# A minibinder against *Methanogenium* acylphosphatase

The target is acylphosphatase from *Methanogenium*.

Target sequence: MERDATGVLQRTVGIIVTGRVQHVGFRACVKKTAQNLAVTGVVMNLPDGTVSIRATAEPVILEKFVSLLYSCPRALVRDVRIADETDCVFDGFSIVFAE

Starting binder sequence: QSELEEKINKFLDEKFPEEYDEYWMFVYKNGAGGLESLLEFIEARAKTNKKYQELYEEVKKEFLQ

Computed backbone of the complex, before any changes:
Amino acid sequence: MERDATGVLQRTVGIIVTGRVQHVGFRACVKKTAQNLAVTGVVMNLPDGTVSIRATAEPVILEKFVSLLYSCPRALVRDVRIADETDCVFDGFSIVFAE
Amino acid sequence: QSELEEKINKFLDEKFPEEYDEYWMFVYKNGAGGLESLLEFIEARAKTNKKYQELYEEVKKEFLQ
Repeated sequence: MERDATGVLQRTVGIIVTGRVQHVGFRACVKKTAQNLAVTGVVMNLPDGTVSIRATAEPVILEKFVSLLYSCPRALVRDVRIADETDCVFDGFSIVFAE
Repeated sequence: QSELEEKINKFLDEKFPEEYDEYWMFVYKNGAGGLESLLEFIEARAKTNKKYQELYEEVKKEFLQ
């Protein structure tokens, strides 16, 4: 049973980012942005060249988080696809690696 | 960004991804970037960290003859 420490509605989304987004420090930018907004979740590179993010926060915070991804230095974000996912509790925001 | 820099970035992200992400967290905190900053970051840490020592030796061997 997850506990809502803030007492506000939290939402979990899956995000797929397409563009020049691997090998340019994008995951670190995503993590830094998430930390500044108190977004929890994970980010990882996918084999097809995209970046996968799972993120949990208030809906309005998630909107801001997504908008800021376009501003990451050295990256060129061409497309962001967002889908609702089953609510999930994360311990902070982490860069993870496929296994 | 030079072709050499791109190759080194890709190599590090694929083979030493955790150390590569540490570099970018450092850049976002302190500024700077580019190949010279990357090599300085690696070299400094290779003095006291075996993983960074391995990483630096591989970069020198593969790219910096």

Every structure and binding outcome described here is computed, not measured.

## p.Glu14Gln+p.Trp24His+p.Met25Gln

For this mutant, predicted binding deteriorates sharply from that of the starting design, the first template. In binder helix 2, Trp24 lies against target Val24, Gly25 and Arg74, and Met25 against target Ala28 and Lys31. The mutant cannot be placed reliably, plausibly because more polar side chains cover this patch poorly.

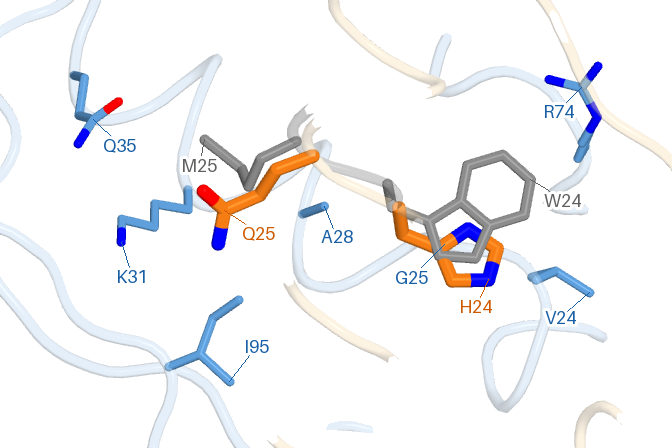
Close-up of p.Trp24His+p.Met25Gln, with old side chains gray, new ones orange and target residues, including Val24, Ala28 and Arg74, blue. Throughout, dashed lines are the polar contacts of just the one model drawn; a bond that most other predictions lack is treated as absent in the text.

## p.Asp13Leu+p.Glu14Tyr+p.Tyr28Asn

Predicted affinity following these mutations decreases greatly relative to the template. Binder Asp13, in helix 1, hydrogen-bonds to target His23 and Asn45 and forms a salt bridge with target Arg27. Leucine can do neither, which may explain why no clear binding mode emerges, although binder Tyr28 also loses its ring.

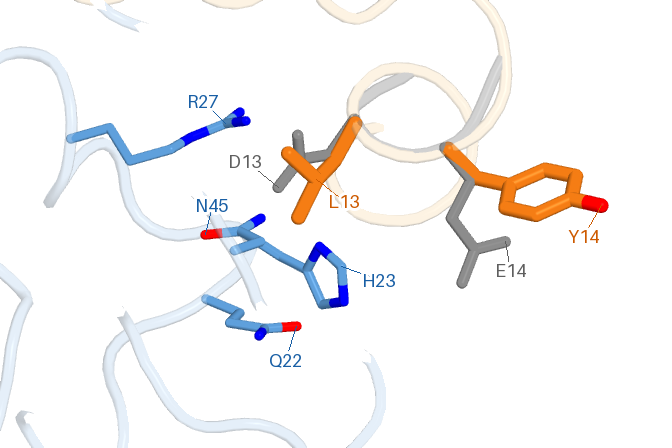
p.Asp13Leu+p.Glu14Tyr overlaid on the template pose, near target His23, Arg27 and Asn45.

## p.Glu5Gln+p.Glu14Met

Modelled affinity after this pair stands below the template's, and the binder's position becomes uncertain. Glutamine lacks the charge that pairs binder Glu5 with target Arg74, a possible cause. Binder Glu14 only grazes target His23, but its share cannot be separated.

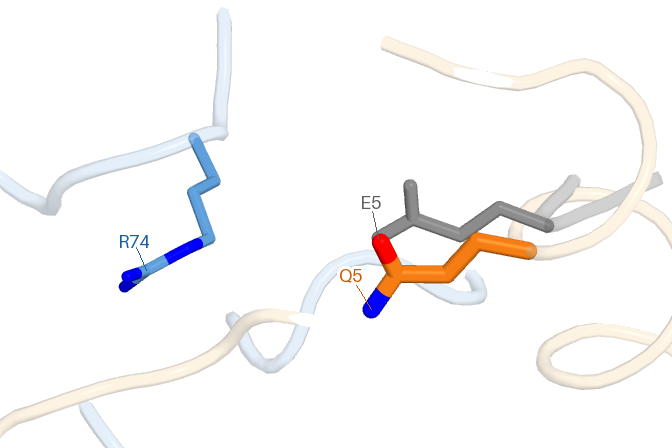
p.Glu5Gln beside target Arg74.

## p.Tyr28Ile

Set against the template, p.Tyr28Ile is predicted to bind better, and it is carried forward. The tyrosine, in helix 2, hydrogen-bonds to the backbone of target Gly25 and rests on target Ala28, Cys29 and Pro73. Isoleucine gives up the hydrogen bond and Pro73, keeps Ala28 and Cys29, and gains target Lys32. A compact hydrophobic group apparently suits this face of the target helix.

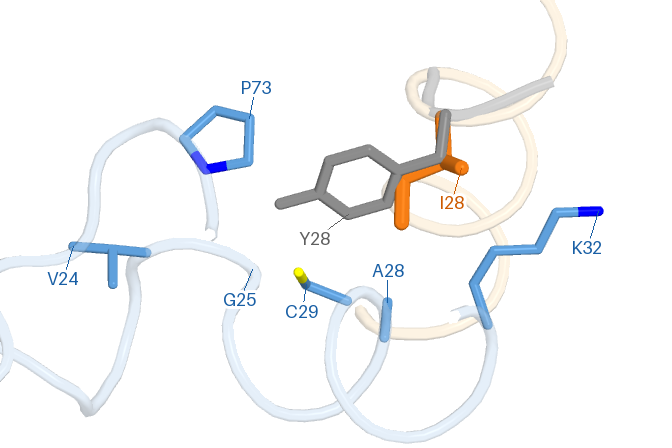
p.Tyr28Ile among target Gly25, Ala28, Cys29, Lys32 and Pro73.

## p.Asp21Gln+p.Met25Leu+p.Ile28Asn

With these mutations, the binder is expected to grip far worse than the template. No dependable complex is obtained. Asparagine makes the hydrophobic contact at binder position 28 polar, a likely cost. Binder position 21 also loses the charge that pairs with target Arg27, and position 25 changes shape.

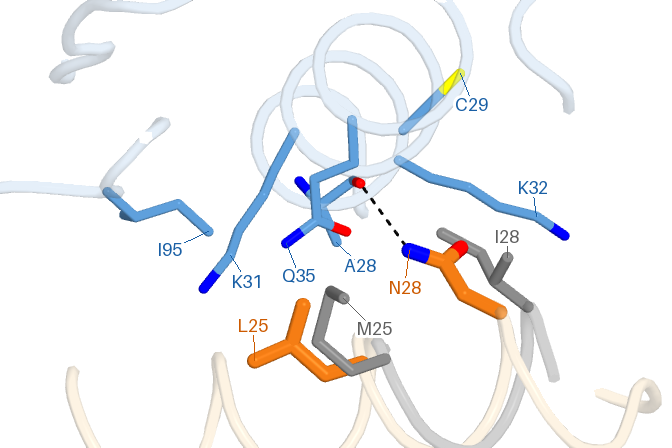
p.Met25Leu+p.Ile28Asn near target Ala28, Cys29, Lys31 and Lys32.

## p.Glu6Phe+p.Asp13Thr+p.Glu14Asp

For this mutant, computed binding deteriorates steeply, leaving no settled orientation. Binder Glu6 and Glu14 merely brush target Arg20 and His23, respectively. Suspicion therefore falls on binder Thr13, which cannot form a salt bridge with target Arg27.

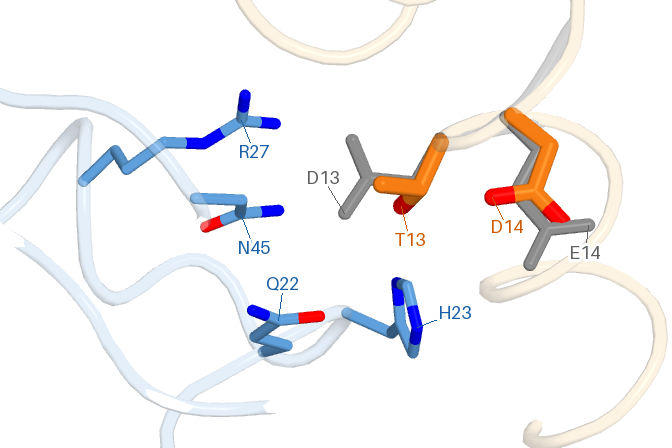
p.Asp13Thr+p.Glu14Asp overlaid on the template pose, near target His23, Arg27 and Asn45.

## p.Lys10Ile+p.Lys29Glu+p.Gly33Ser

Predicted affinity increases following these mutations, and all three enter the template. Binder Ile10 leans on target His23, as the lysine did. Binder Glu29 and Ser33 gain faint contacts with target Lys32 and Arg74, respectively. Removing two lysines may suit this positively charged site, but no single mutation can take the credit.

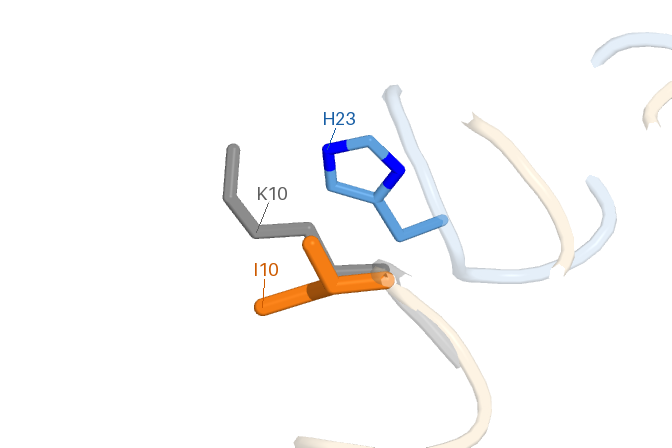
p.Lys10Ile beside target His23.

## p.Asp21Tyr

Modelled affinity after p.Asp21Tyr stands far below the template's. The aspartate pairs with target Arg27 and touches target Ile95. Tyrosine loses that salt bridge but reaches target Ala28, Lys31, Ile95 and Phe97, hydrogen-bonding to Lys31. Meanwhile binder Met25 loses target Ala28 and Lys31, and binder Asp13 loses its bond to target Asn45. The bulky ring seems to win its contacts by displacing more useful ones.

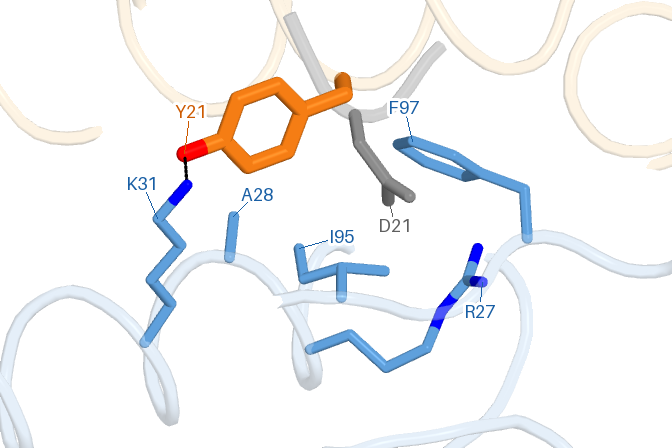
p.Asp21Tyr among target Arg27, Ala28, Lys31, Ile95 and Phe97.

## p.Asn9Tyr+p.Asp13His+p.Tyr20Ser

Compared with the template, this mutant is predicted to bind far worse. Binder Asp13 and Tyr20 both touch target His23 and hydrogen-bond to its backbone. Replacing both probably dismantles this clamp, though the resulting model is too uncertain to show it.

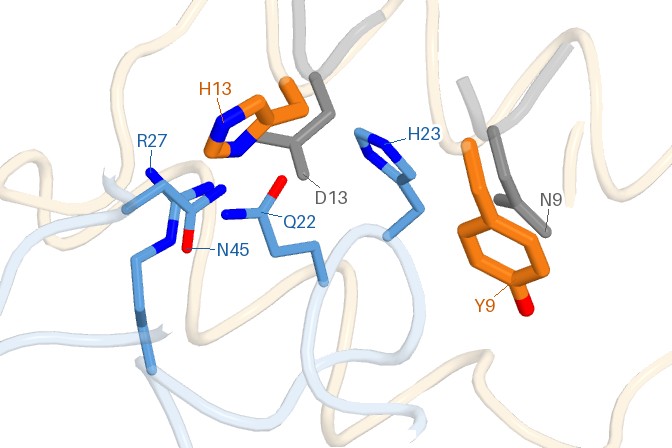
p.Asn9Tyr+p.Asp13His overlaid on the template pose, near target Gln22, His23 and Arg27.

## p.Asp21Ser+p.Ala32Asp

With this pair, the binder is expected to grip better, and both mutations are kept. The contacts do not explain the gain. Binder Ser21 forfeits the salt bridge to target Arg27 and only skims target Ile95 and Phe97, while binder Asp13 loses its bond to the backbone of target His23. Binder position 32, in a loop, makes no lasting contact before or after.

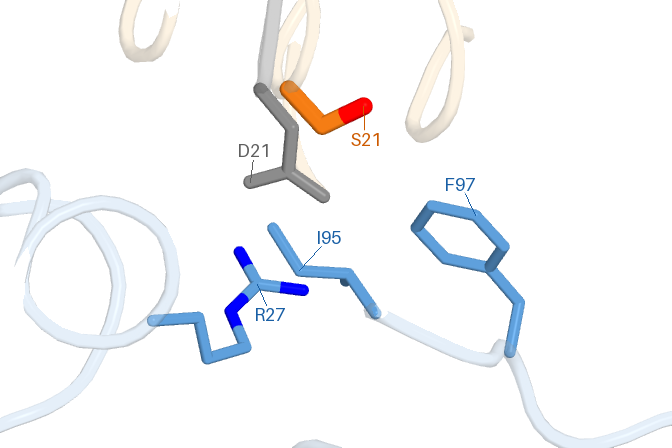
p.Asp21Ser near target Arg27, Ile95 and Phe97.

## p.Gln1Pro+p.Phe26Trp+p.Leu38Met

For this mutant, predicted binding improves, making it the template. Binder Pro1 gains a glancing contact with target Arg20. Binder positions 26 and 38, in helices 2 and 3, stay off the interface, so any effect they have may pass through the binder's own fold.

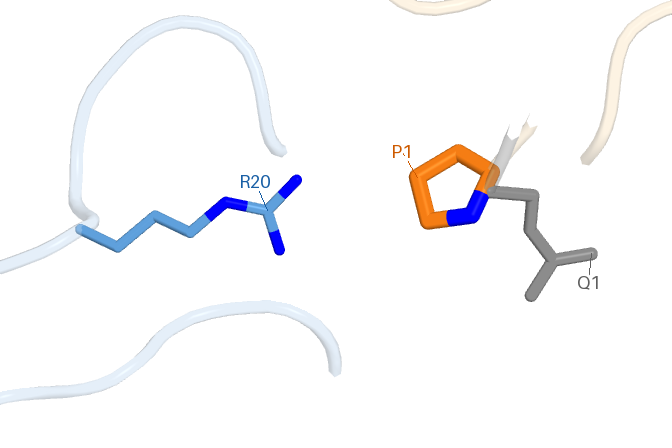
p.Gln1Pro beside target Arg20.

## p.Asn9Ser+p.Tyr20Asn

Computed affinity following this pair decreases relative to the template. Binder position 9 grazes target His23 either way. Binder Asn20, however, loses the tyrosine's packing and backbone hydrogen bond with that histidine and only brushes target Arg27. Its shorter reach is the likelier cause.

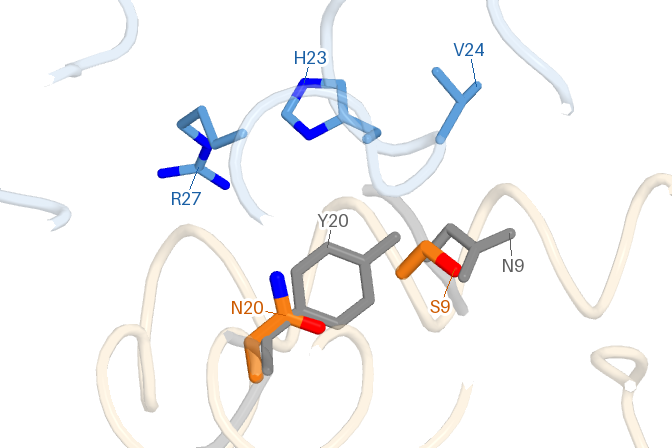
p.Asn9Ser+p.Tyr20Asn near target His23, Val24 and Arg27.

## p.Asp13Glu+p.Pro17Asp+p.Tyr20Asn

Predicted affinity after these mutations stands far below the template's, with no credible placement. Besides losing Tyr20, the binder exchanges Pro17, which rests on target Phe97, for a charged residue. Binder Glu13 keeps the aspartate's charge but may be too long for its hydrogen bonds.

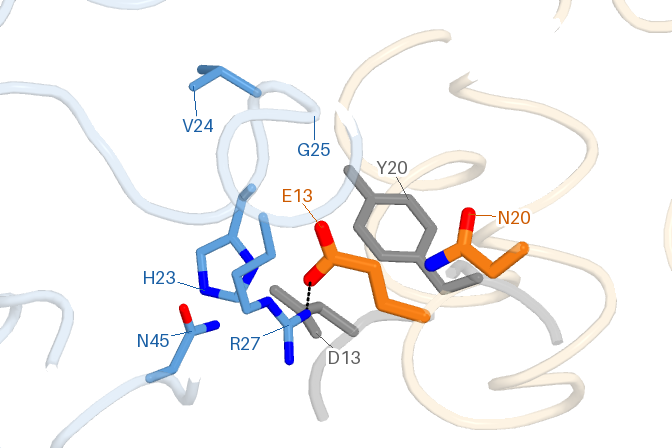
p.Asp13Glu+p.Tyr20Asn near target His23, Arg27 and Asn45.

## p.Pro1Gln

Against the template, p.Pro1Gln is predicted to bind about equally, and proline stays. The reversion removes only a faint contact with target Arg20. This suggests that the earlier gain comes from binder Trp26, Met38 or both.

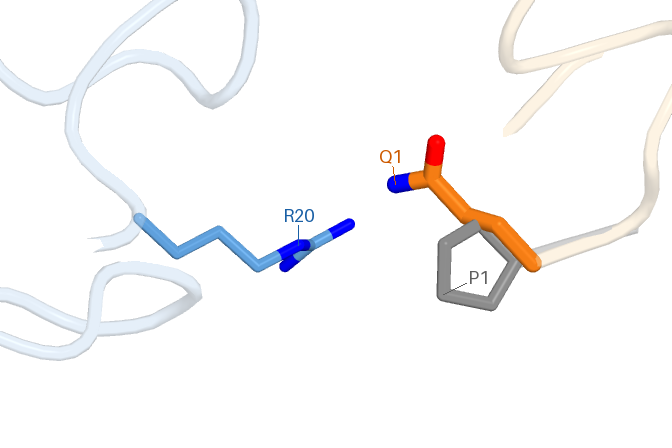
p.Pro1Gln beside target Arg20.

## p.Asp13Glu+p.Trp24Phe+p.Tyr56Lys

With these mutations, the binder is expected to grip far worse, and its position is unresolved. Binder residue 13 is again lengthened, and phenylalanine offers target Val24, Gly25 and Arg74 less surface than tryptophan. Replacing binder Tyr56, off the interface in helix 4, could also disturb the fold.

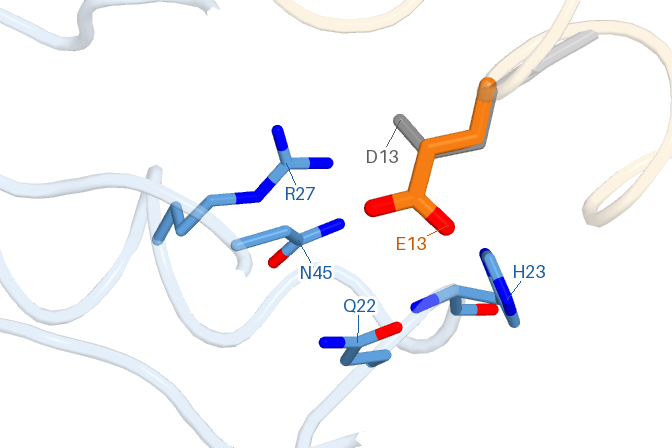
p.Asp13Glu overlaid on the template pose, near target His23, Arg27 and Asn45.

## p.Glu18Leu

For p.Glu18Leu, predicted binding persists essentially unchanged, and the template keeps glutamate. Both side chains lie against target Phe97, so this contact early in helix 2 appears not to depend on charge.

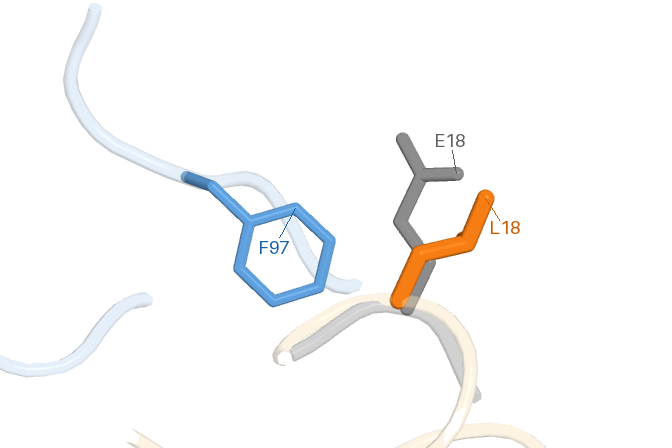
p.Glu18Leu beside target Phe97.

## p.Ile10Asn+p.Ile28Asp+p.Ser33Glu

Modelled affinity following these mutations decreases greatly, and no convincing complex forms. In the template, binder Ile10 covers target His23, and Ile28 covers target Ala28 and Lys32. Polar replacements probably spoil this packing, and added negative charge near target Lys32 and Arg74 evidently does not compensate.

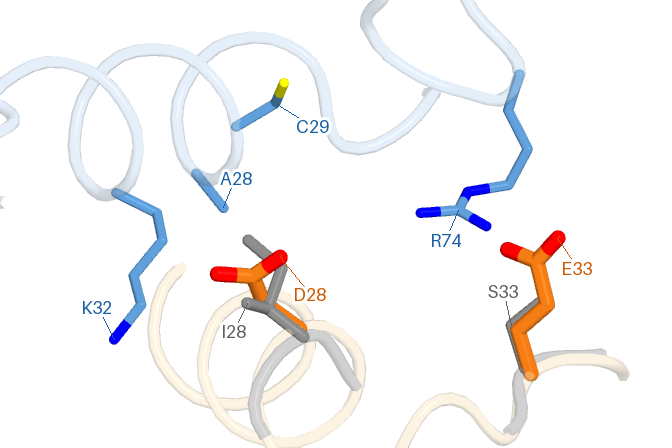
p.Ile28Asp+p.Ser33Glu overlaid on the template pose, near target Ala28, Lys32 and Arg74.

## p.Glu29Leu

Computed affinity after p.Glu29Leu stands below the template's. Binder Glu29 only just reaches target Lys32, and leucine makes no stable contact. Because opposite charges attract at a distance, the glutamate may contribute more than its light touch suggests.

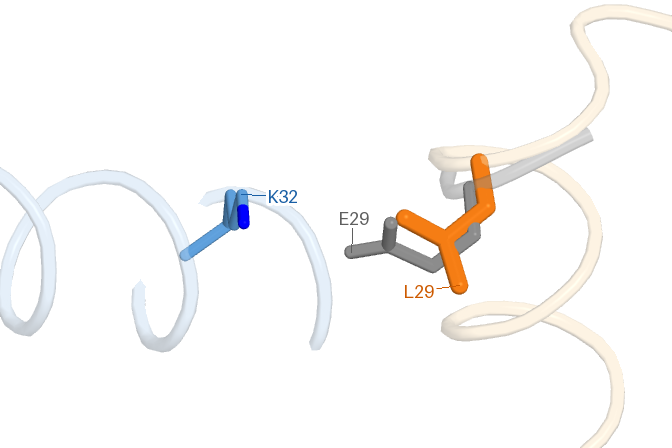
p.Glu29Leu beside target Lys32.

## p.Asp13Ser+p.Val27Trp

Compared with the template, this mutant is predicted to bind far worse, with no reliable geometry. Serine removes the charge that binder Asp13 presents to target Arg27. Tryptophan may also crowd target Arg74, which binder Val27 grazes.

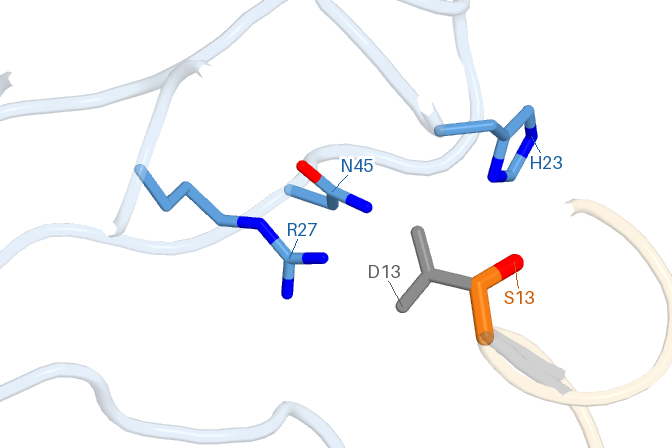
p.Asp13Ser overlaid on the template pose, near target His23, Arg27 and Asn45.

## The final design

The best design is the template established by p.Gln1Pro+p.Phe26Trp+p.Leu38Met. It also carries p.Lys10Ile+p.Asp21Ser+p.Tyr28Ile+p.Lys29Glu+p.Ala32Asp+p.Gly33Ser, and is predicted to bind far better than the start, with a confidently modelled interface.

Final sequence: PSELEEKINIFLDEKFPEEYSEYWMWVIENGDSGLESMLEFIEARAKTNKKYQELYEEVKKEFLQ

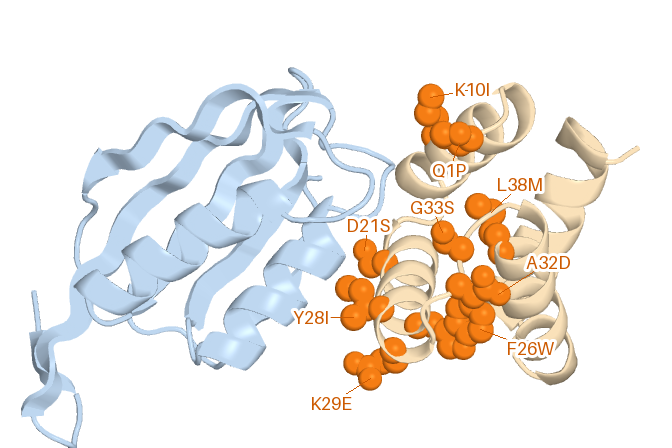
The final complex, with the target pale blue, the binder pale orange and side chains that differ from the start as orange spheres.

## What this target wants

Around target His23, the predictions favor binder Asp13, which also engages target Arg27 and Asn45, together with Tyr20 for packing and a backbone hydrogen bond, and a hydrophobic Ile10. Every mutant lacking Asp13 fares far worse, even with glutamate, although each carries other mutations too.

Along binder helix 2, they favor a large aromatic at 24, methionine at 25 and a compact hydrophobic residue at 28, covering target Val24, Gly25, Ala28, Lys31 and Lys32. Binder Pro17 and residue 18, either glutamate or leucine, cover target Phe97. Acidic groups appear to suit the rim: in the final model, binder Glu6 pairs with target Arg20, and glutamate is preferred to leucine at binder position 29.

The predictions disfavor a bulky ring at binder position 21, where serine is accepted. They also suggest avoiding small or polar replacements at binder positions 20, 24, 25 and 28, though that evidence comes from combined mutations.